The binder covers one face of the β-sheet of an acylphosphatase from Macrococcus, together with the adjoining loops. This surface mixes aromatic and aliphatic side chains with charges of both signs, including a pair of neighbouring aspartates. The binder is a nanobody (VHH) of 117 residues, numbered sequentially along the chain rather than by an antibody scheme. Nothing here has been tested at the bench: structures and effects on binding are all computed.

Target sequence: MITEHIRVYGRVQGVGFRNATAKLASKFKVTGTVQNVDDFVEVFISGEYDEVKAFSDKVIKGPAPFSKVISYEIKEISFRDFKQFKQI

Starting binder: QVQLVESGGGLVQPGGSLRLSCAASRSISGFSLVGWYRQAPGKERESVASHFVKNYIKYADSVKGRFTISRDNAKNTVYLQMNSLKPEDTAVYYCTTDSFRDDTRSWGQGTQVTVSS

Here is the predicted structure of the unmutated complex.
Amino acid sequence: MITEHIRVYGRVQGVGFRNATAKLASKFKVTGTVQNVDDFVEVFISGEYDEVKAFSDKVIKGPAPFSKVISYEIKEISFRDFKQFKQI
Amino acid sequence: QVQLVESGGGLVQPGGSLRLSCAASRSISGFSLVGWYRQAPGKERESVASHFVKNYIKYADSVKGRFTISRDNAKNTVYLQMNSLKPEDTAVYYCTTDSFRDDTRSWGQGTQVTVSS
Repeated sequence: MITEHIRVYGRVQGVGFRNATAKLASKFKVTGTVQNVDDFVEVFISGEYDEVKAFSDKVIKGPAPFSKVISYEIKEISFRDFKQFKQI
Repeated sequence: QVQLVESGGGLVQPGGSLRLSCAASRSISGFSLVGWYRQAPGKERESVASHFVKNYIKYADSVKGRFTISRDNAKNTVYLQMNSLKPEDTAVYYCTTDSFRDDTRSWGQGTQVTVSS
């Protein structure tokens, strides 16, 4: 079980990014959050290694049709136990 | 901890220009974000200009074409060149930095910009 902390920069707010991310999360065995923070989107993803990596790969490519991810930062942090994947 | 000190604010007529400076107490070359926010009386703080990793720069729609963010890493300083100023640009302007590695966000004390005839 791992947790990834991600920041996504670009055209990522006001384009359905969080909603698309939360919907996509249901196809993976992951928990966490997606939130607009300042000028970026912040994502936490917890789960088994392969599930987390597969989901985060889709997140950084821009899950919403009209989003554009220009840049991102990812780090692994100490495992955080979320109840579900939640848009906040 | 990074200490940030803004300067260059003041009173200016509509159509005028100001250049804000933000001096950082240490190197800013490794930060994920350096930027400028502003807060007008009775409004929430809003992003004005952000300089992200890999030279991605984002401006608020209301300032595009009039404001330019830049940084001088040798001087540990971030600038905001503000041209064609309008009364609606009146606000306290805050410099900010963010380190993703260290999970830290720093803010300056702010500098007042007033655009009035």

On the target, H5, R7, Y9, F40, I70, S71, E73, I74 and K75 lie in strands, while G10, D38 and D39 lie in loops. The binder's CDR2 sits over target Y9 and D39, its CDR3 reaches target R7, K75 and D38, and its CDR1 meets target E73. Every replacement is made in the binder, on the current lead, meaning the best design up to that step.

## Step 1: S32T/F52Y/F100Y

S32 in CDR1 hydrogen-bonds to target E73, and F52 in CDR2 rests on target Y9 and D39. F100 in CDR3 lies against target H5, R7, E73, I74 and K75, with a backbone hydrogen bond to K75.

The predicted effect of S32T/F52Y/F100Y on target engagement is a large reduction. The variant has no reliable pose to inspect. Each replacement adds only a methyl or a hydroxyl, but this step cannot say which is responsible.

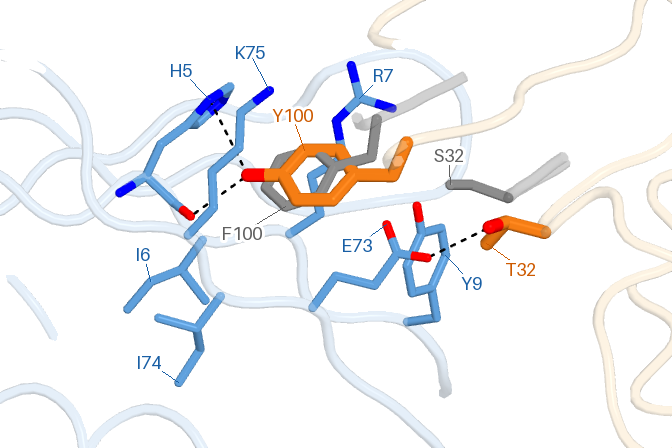
F100Y and S32T near target H5, R7, E73 and K75, with old side chains gray, new ones orange and target residues blue. Throughout, dashed lines are the polar contacts of just the one model drawn; some don't hold up in repeat predictions, and the text doesn't count them.

## Step 2: Y56Q

Y56 in CDR2 lies across target Y9, G10 and I70.

Predicted binding strength for Y56Q is lower than for the current lead, and its placement on the target becomes uncertain. Glutamine is flexible and polar, so it probably cannot cover this largely nonpolar patch as a flat ring does.

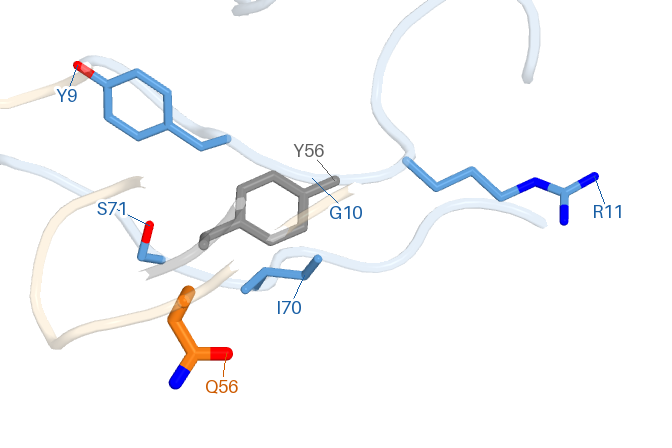
Y56Q beside target Y9, G10 and I70.

## Step 3: F31L/K54G/Y56W

F31 in CDR1 makes no lasting contact with the target. In CDR2, K54 grazes target S71, and Y56 covers target Y9, G10 and I70.

Introduce F31L/K54G/Y56W and you get an improvement in predicted binding, making this the current lead. W56 keeps the tyrosine's partners and also reaches target D39. L31 stays out of the interface, and G54 brushes target I70 and S71. The backbone of binder V53 gains a hydrogen bond to target S71, and binder K58 forms a salt bridge with D39 as binder S47 and S50 lose their hydrogen bonds to it. A broader ring and a more accommodating loop could both help, but their contributions cannot be separated.

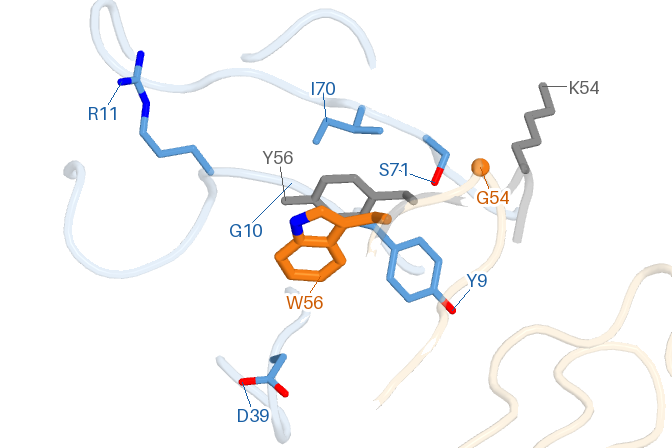
Y56W and K54G near target Y9, G10, D39, I70 and S71.

## Step 4: F52V

F52 spans target Y9 and D39.

The modelled effect of F52V on engagement is a reduction. Valine reaches only Y9. Binder W56 loses its packing on Y9 and D39, and binder K58 its packing on D39, although binder Y37 and S50 gain hydrogen bonds to that aspartate. The ring at 52 probably supports its neighbours as well as touching the target.

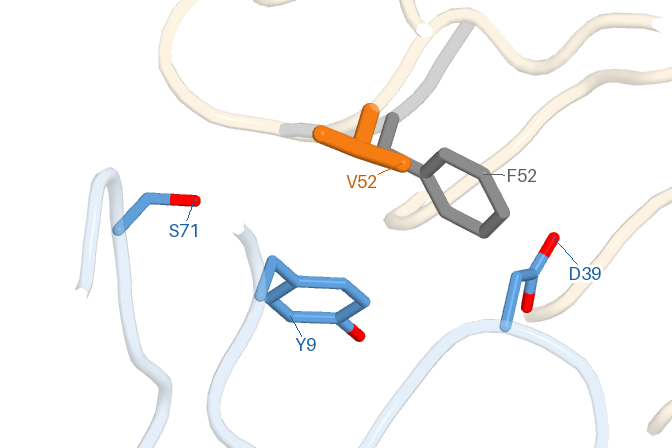
F52V beside target Y9, D39 and S71.

## Step 5: K58D

K58 in CDR2 lies against target D39 and forms a salt bridge with it.

Binding for K58D is predicted to be far weaker than for the current lead, and no dependable pose emerges. The likely cause is repulsion, since a negative charge now stands where a positive one faced D39.

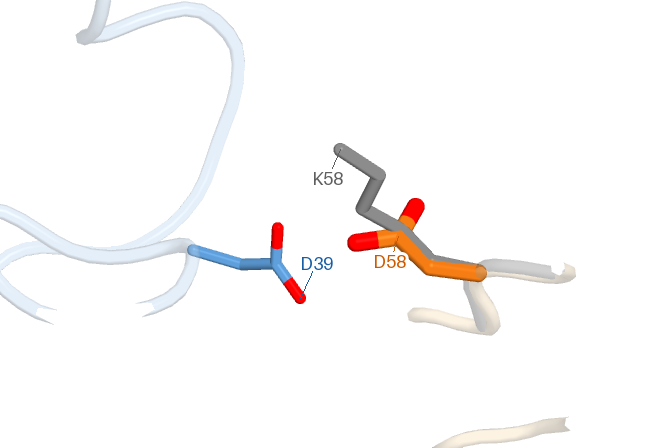
K58D beside target D39, with the variant laid onto the earlier design's pose.

## Step 6: S50P

S50 in CDR2 has no persistent target contact in the current lead.

With S50P comes a large improvement in predicted binding, and the proline is carried forward. It only skims target D39. In the binder's framework, Y37 now packs against target D38 and S47 regains its hydrogen bond to D39, while binder W56 slips off D39. These shifts hardly explain so large a gain. Proline restricts the backbone, so it may hold CDR2 in a favourable shape.

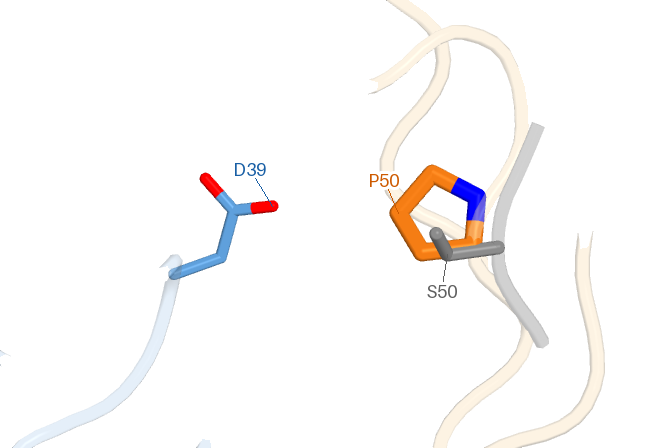
S50P beside target D39.

## Step 7: L33R/P50Y/W56S

L33 in CDR1 lightly touches target D38, P50 skims target D39, and W56 covers target Y9, G10 and I70.

The computed effect of L33R/P50Y/W56S on engagement is a steep reduction. R33 forms salt bridges with target D38 and D39 and packs on target Y9 and F40, but comes close to the like charge of target R7. Y50 packs against D39 and hydrogen-bonds to it, while S56 merely brushes I70. Binder F52 loses its packing on D39, and binder K58 its salt bridge. Repulsion, the missing tryptophan and the missing proline are all plausible causes.

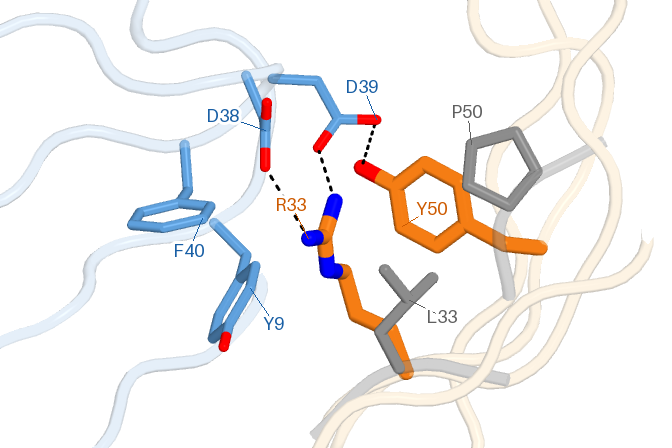
L33R and P50Y among target Y9, D38, D39 and F40.

## Step 8: V53I

V53 in CDR2 rests on target Y9 and E73, and its backbone hydrogen-bonds to target S71.

Predicted binding strength for V53I seems level with the current lead, which keeps its valine. Isoleucine makes the same contacts. Both side chains are β-branched and nonpolar, and the extra carbon apparently finds nothing useful to fill.

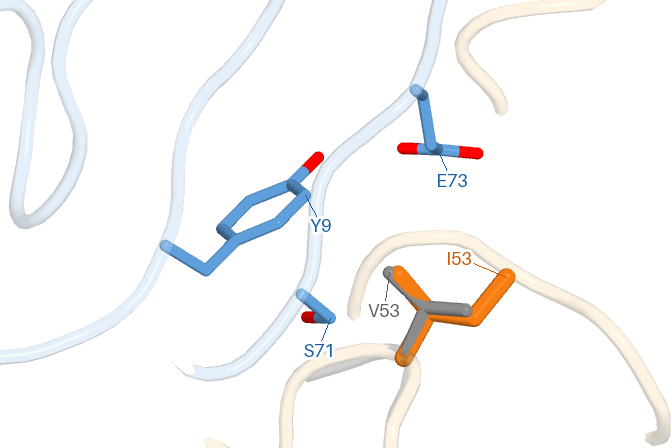
V53I beside target Y9, S71 and E73.

## Step 9: F100Y

F100 lies against target H5, R7, E73, I74 and K75, its backbone bonded to K75.

Introduce F100Y alone and predicted binding declines sharply. Tyrosine keeps these contacts and adds hydrogen bonds to the target backbone at H5 and K75, so the contacts do not explain the loss. One possibility is that burying a hydroxyl costs more in shed water than the new bonds repay. This replacement could also account for step 1, though the others there are not thereby cleared.

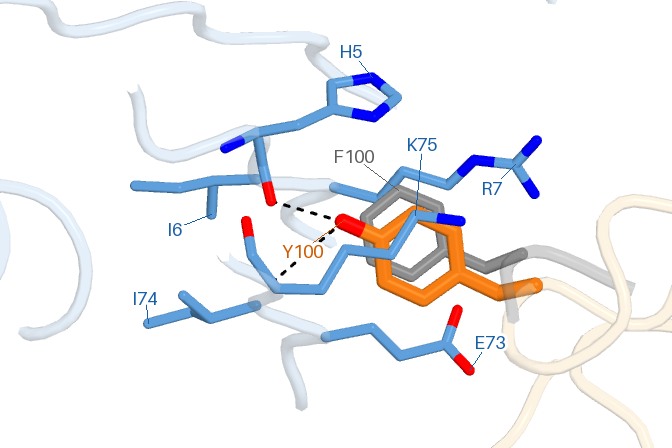
F100Y among target H5, R7, E73, I74 and K75.

## Step 10: F52I/W56Y/R105K

F52 spans target Y9 and D39, W56 covers target Y9, G10 and I70, and R105 in CDR3 forms a salt bridge with target D38.

The predicted effect of F52I/W56Y/R105K on engagement is a large reduction. I52 reaches only Y9. Y56 hydrogen-bonds to the G10 backbone and packs on G10 and I70, but leaves Y9. K105 keeps the salt bridge, yet binder Y37 loses its hold on D38 and binder K58 its bridge to D39. Thinner aromatic cover is a plausible cause, echoing step 4, but no replacement is isolated.

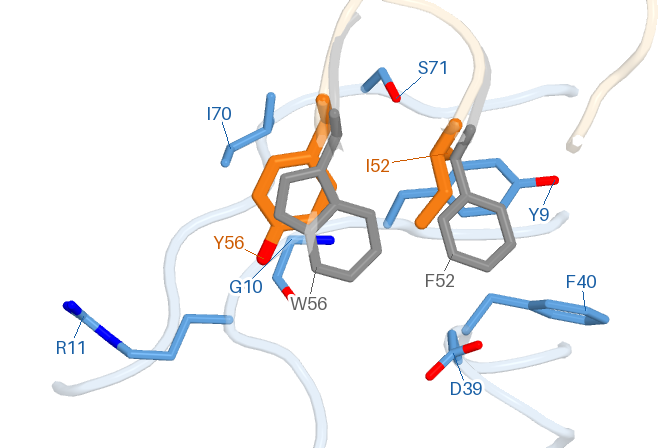
W56Y and F52I near target Y9, G10, D39 and I70.

## Step 11: F52Y

F52 sits against the ring of target Y9 and the acidic target D39.

Predicted binding strength for F52Y is higher than for the current lead, so the tyrosine is carried forward. Y52 keeps both packing contacts and adds a hydrogen bond to D39. Binder W56 returns to D39, while binder Y37 lets go of target D38 and binder S47 loses its bond to D39. The hydroxyl probably pays here because it meets a charged acceptor without sacrificing the ring. Step 1 included this same replacement, which shows how a combination can conceal a useful change.

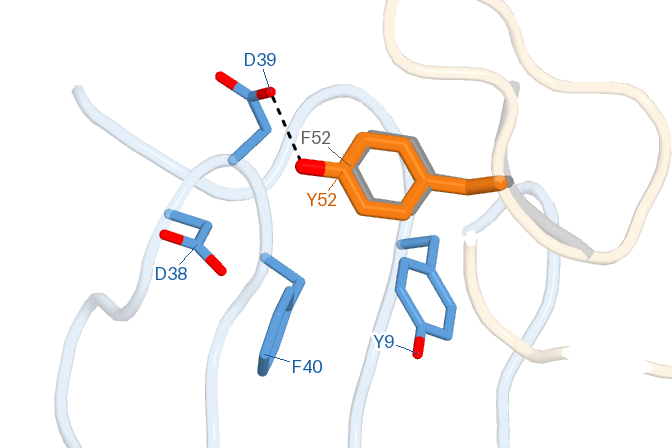
F52Y beside target Y9, D38, D39 and F40.

## Step 12: K58Y

In the current lead, K58 packs against target D39, though without a steady salt bridge.

K58Y brings a decline in predicted binding. Y58 still packs on D39, and binder Y52 gains contact with target F40, so lost packing is not the explanation. A positive charge near the aspartates may help even without a fixed pairing.

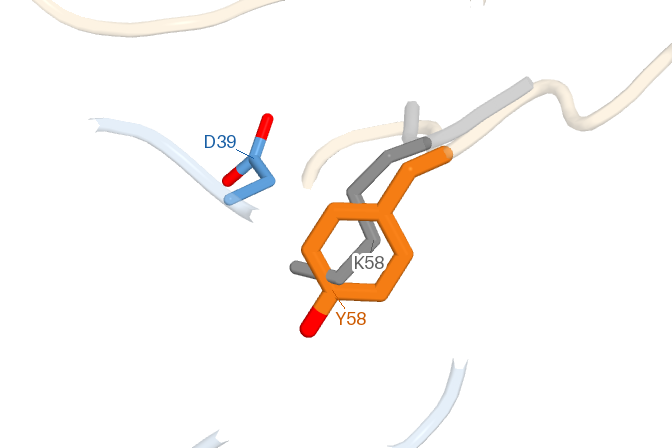
K58Y beside target D39.

## Step 13: P50S/W56Y/K58N

P50 skims target D39, K58 packs against it, and W56 covers target Y9, G10, D39 and I70.

The modelled effect of P50S/W56Y/K58N on engagement is a reduction. S50 still grazes D39, N58 packs on it and hydrogen-bonds to it, and binder Y52 reaches target F40. Y56 bonds to the G10 backbone and retains G10 and I70, but loses Y9 and D39. The variant gives up the proline, the larger ring and the positive charge together, and any of them could matter.

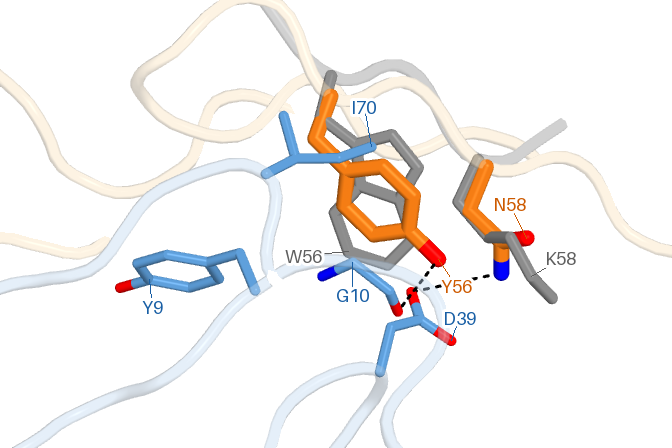
W56Y and K58N near target Y9, G10, D39 and I70.

## Step 14: F100L

F100 fills the site formed by target H5, R7, E73, I74 and K75.

Binding for F100L is expected to be weaker than for the current lead. Leucine loses I74 and the backbone bond to K75, and binder D103 loses its salt bridge with K75. Binder R101 takes up a backbone bond to K75, and binder Y52 touches target F40. Leucine is nonpolar but probably too short, and the wrong shape, to stand in for the ring.

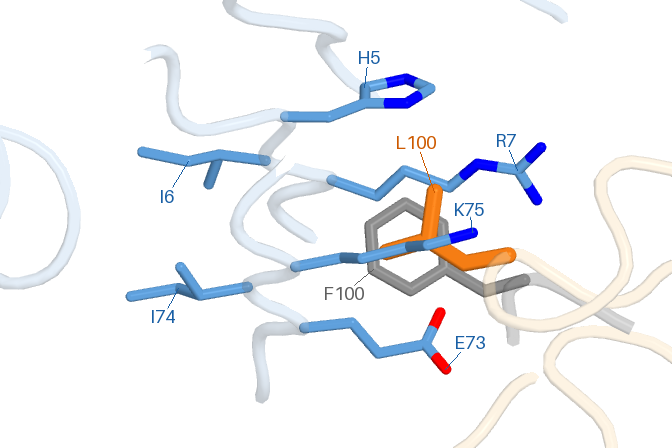
F100L among target H5, R7, E73, I74 and K75.

## Step 15: K58R/F100L/D103E

K58 packs on target D39, F100 occupies its site between target H5 and K75, and D103 in CDR3 forms a salt bridge with K75.

Introduce K58R/F100L/D103E and you get a decline in predicted binding. R58 packs on D39 and forms a salt bridge with it, and E103 bridges to K75. L100 lacks I74 and the backbone bond, while binder R101 and Y52 gain the same contacts as in step 14. The charge pairs apparently cannot make up for the leucine, and their individual merits remain unknown.

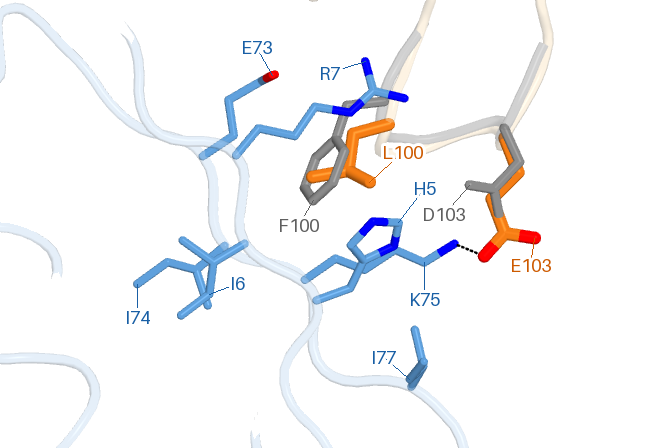
F100L and D103E near target H5, R7, E73, I74 and K75.

## Step 16: F100Y

This replacement now meets a lead carrying Y52. F100 has the same target partners as before: H5, R7, E73, I74 and K75.

The predicted effect of F100Y on engagement is a large reduction. Tyrosine again retains the packing and adds hydrogen bonds to the target backbone at H5 and K75. The contacts still offer no explanation, but the repeat suggests that the penalty belongs to this site.

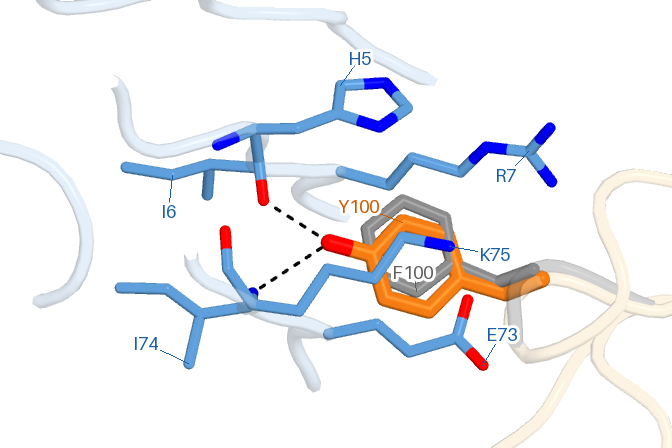
F100Y against target H5, R7, E73, I74 and K75.

## Step 17: F100H

F100 presents a nonpolar ring to target H5, R7, E73, I74 and K75.

Predicted binding strength for F100H is far below that of the current lead, and the complex cannot be modelled with confidence. Histidine is aromatic but smaller and more polar. Together with tyrosine and leucine, it suggests that this site needs both phenylalanine's shape and its lack of polar groups.

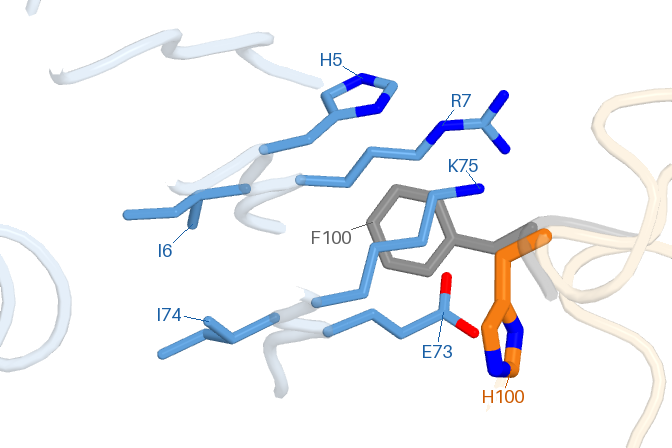
F100H near target H5, R7, E73 and K75, with the variant laid onto the earlier design's pose.

## Step 18: S32R

S32 hydrogen-bonds to target E73.

Introduce S32R and predicted binding falls steeply, leaving no trustworthy pose. Arginine could in principle pair with E73, but it may be too bulky here or be repelled by nearby target R7.

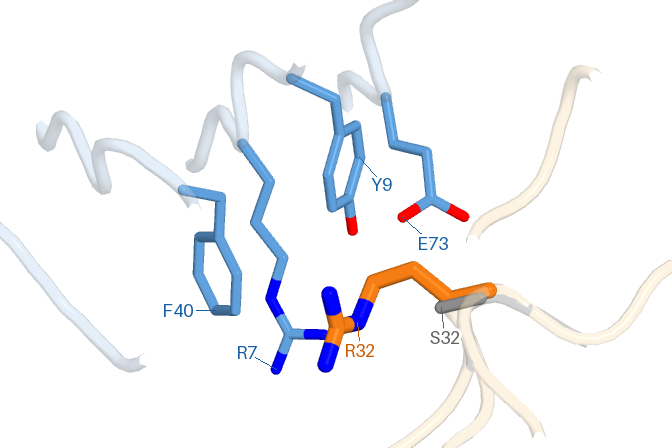
S32R near target R7, Y9, F40 and E73, with the variant laid onto the earlier design's pose.

## The final design

The best design is the one from step 11, carrying F31L/S50P/F52Y/K54G/Y56W. Its interface is modelled with confidence, and it is predicted to bind far better than the starting nanobody.

Final binder: QVQLVESGGGLVQPGGSLRLSCAASRSISGLSLVGWYRQAPGKERESVAPHYVGNWIKYADSVKGRFTISRDNAKNTVYLQMNSLKPEDTAVYYCTTDSFRDDTRSWGQGTQVTVSS

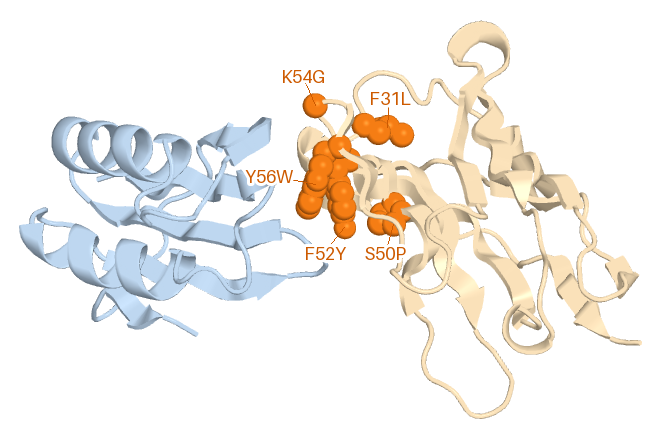
The whole final complex, with the target pale blue, the binder pale orange and side chains that differ from the start as orange spheres.

## What this target wants

The predictions favor aromatic side chains in two places. One is the site around target H5, R7, E73, I74 and K75, where phenylalanine at binder position 100 outdoes tyrosine, histidine and leucine. The other is the patch around target Y9, G10, D39 and I70. There they favor tyrosine at binder 52, with its hydrogen bond to D39, and a broad ring at 56, although tryptophan's advantage over tyrosine is never isolated. Proline at 50 is strongly favored despite making little contact, and either valine or isoleucine serves at 53.

Around these anchors, the favored design keeps a small serine at binder 32 facing target E73 and matches charges: binder K58 near target D39, D98 with target R7, D103 with target K75, and R105 with target D38. Of these charged positions, only 58 is tested alone.

The predictions argue against an acid at 58, an arginine at 32, small side chains in place of the CDR2 rings, and polar groups on the ring at 100. An added hydrogen bond or salt bridge is not enough reason to keep a replacement, since several variants gain one and are still predicted to bind less well.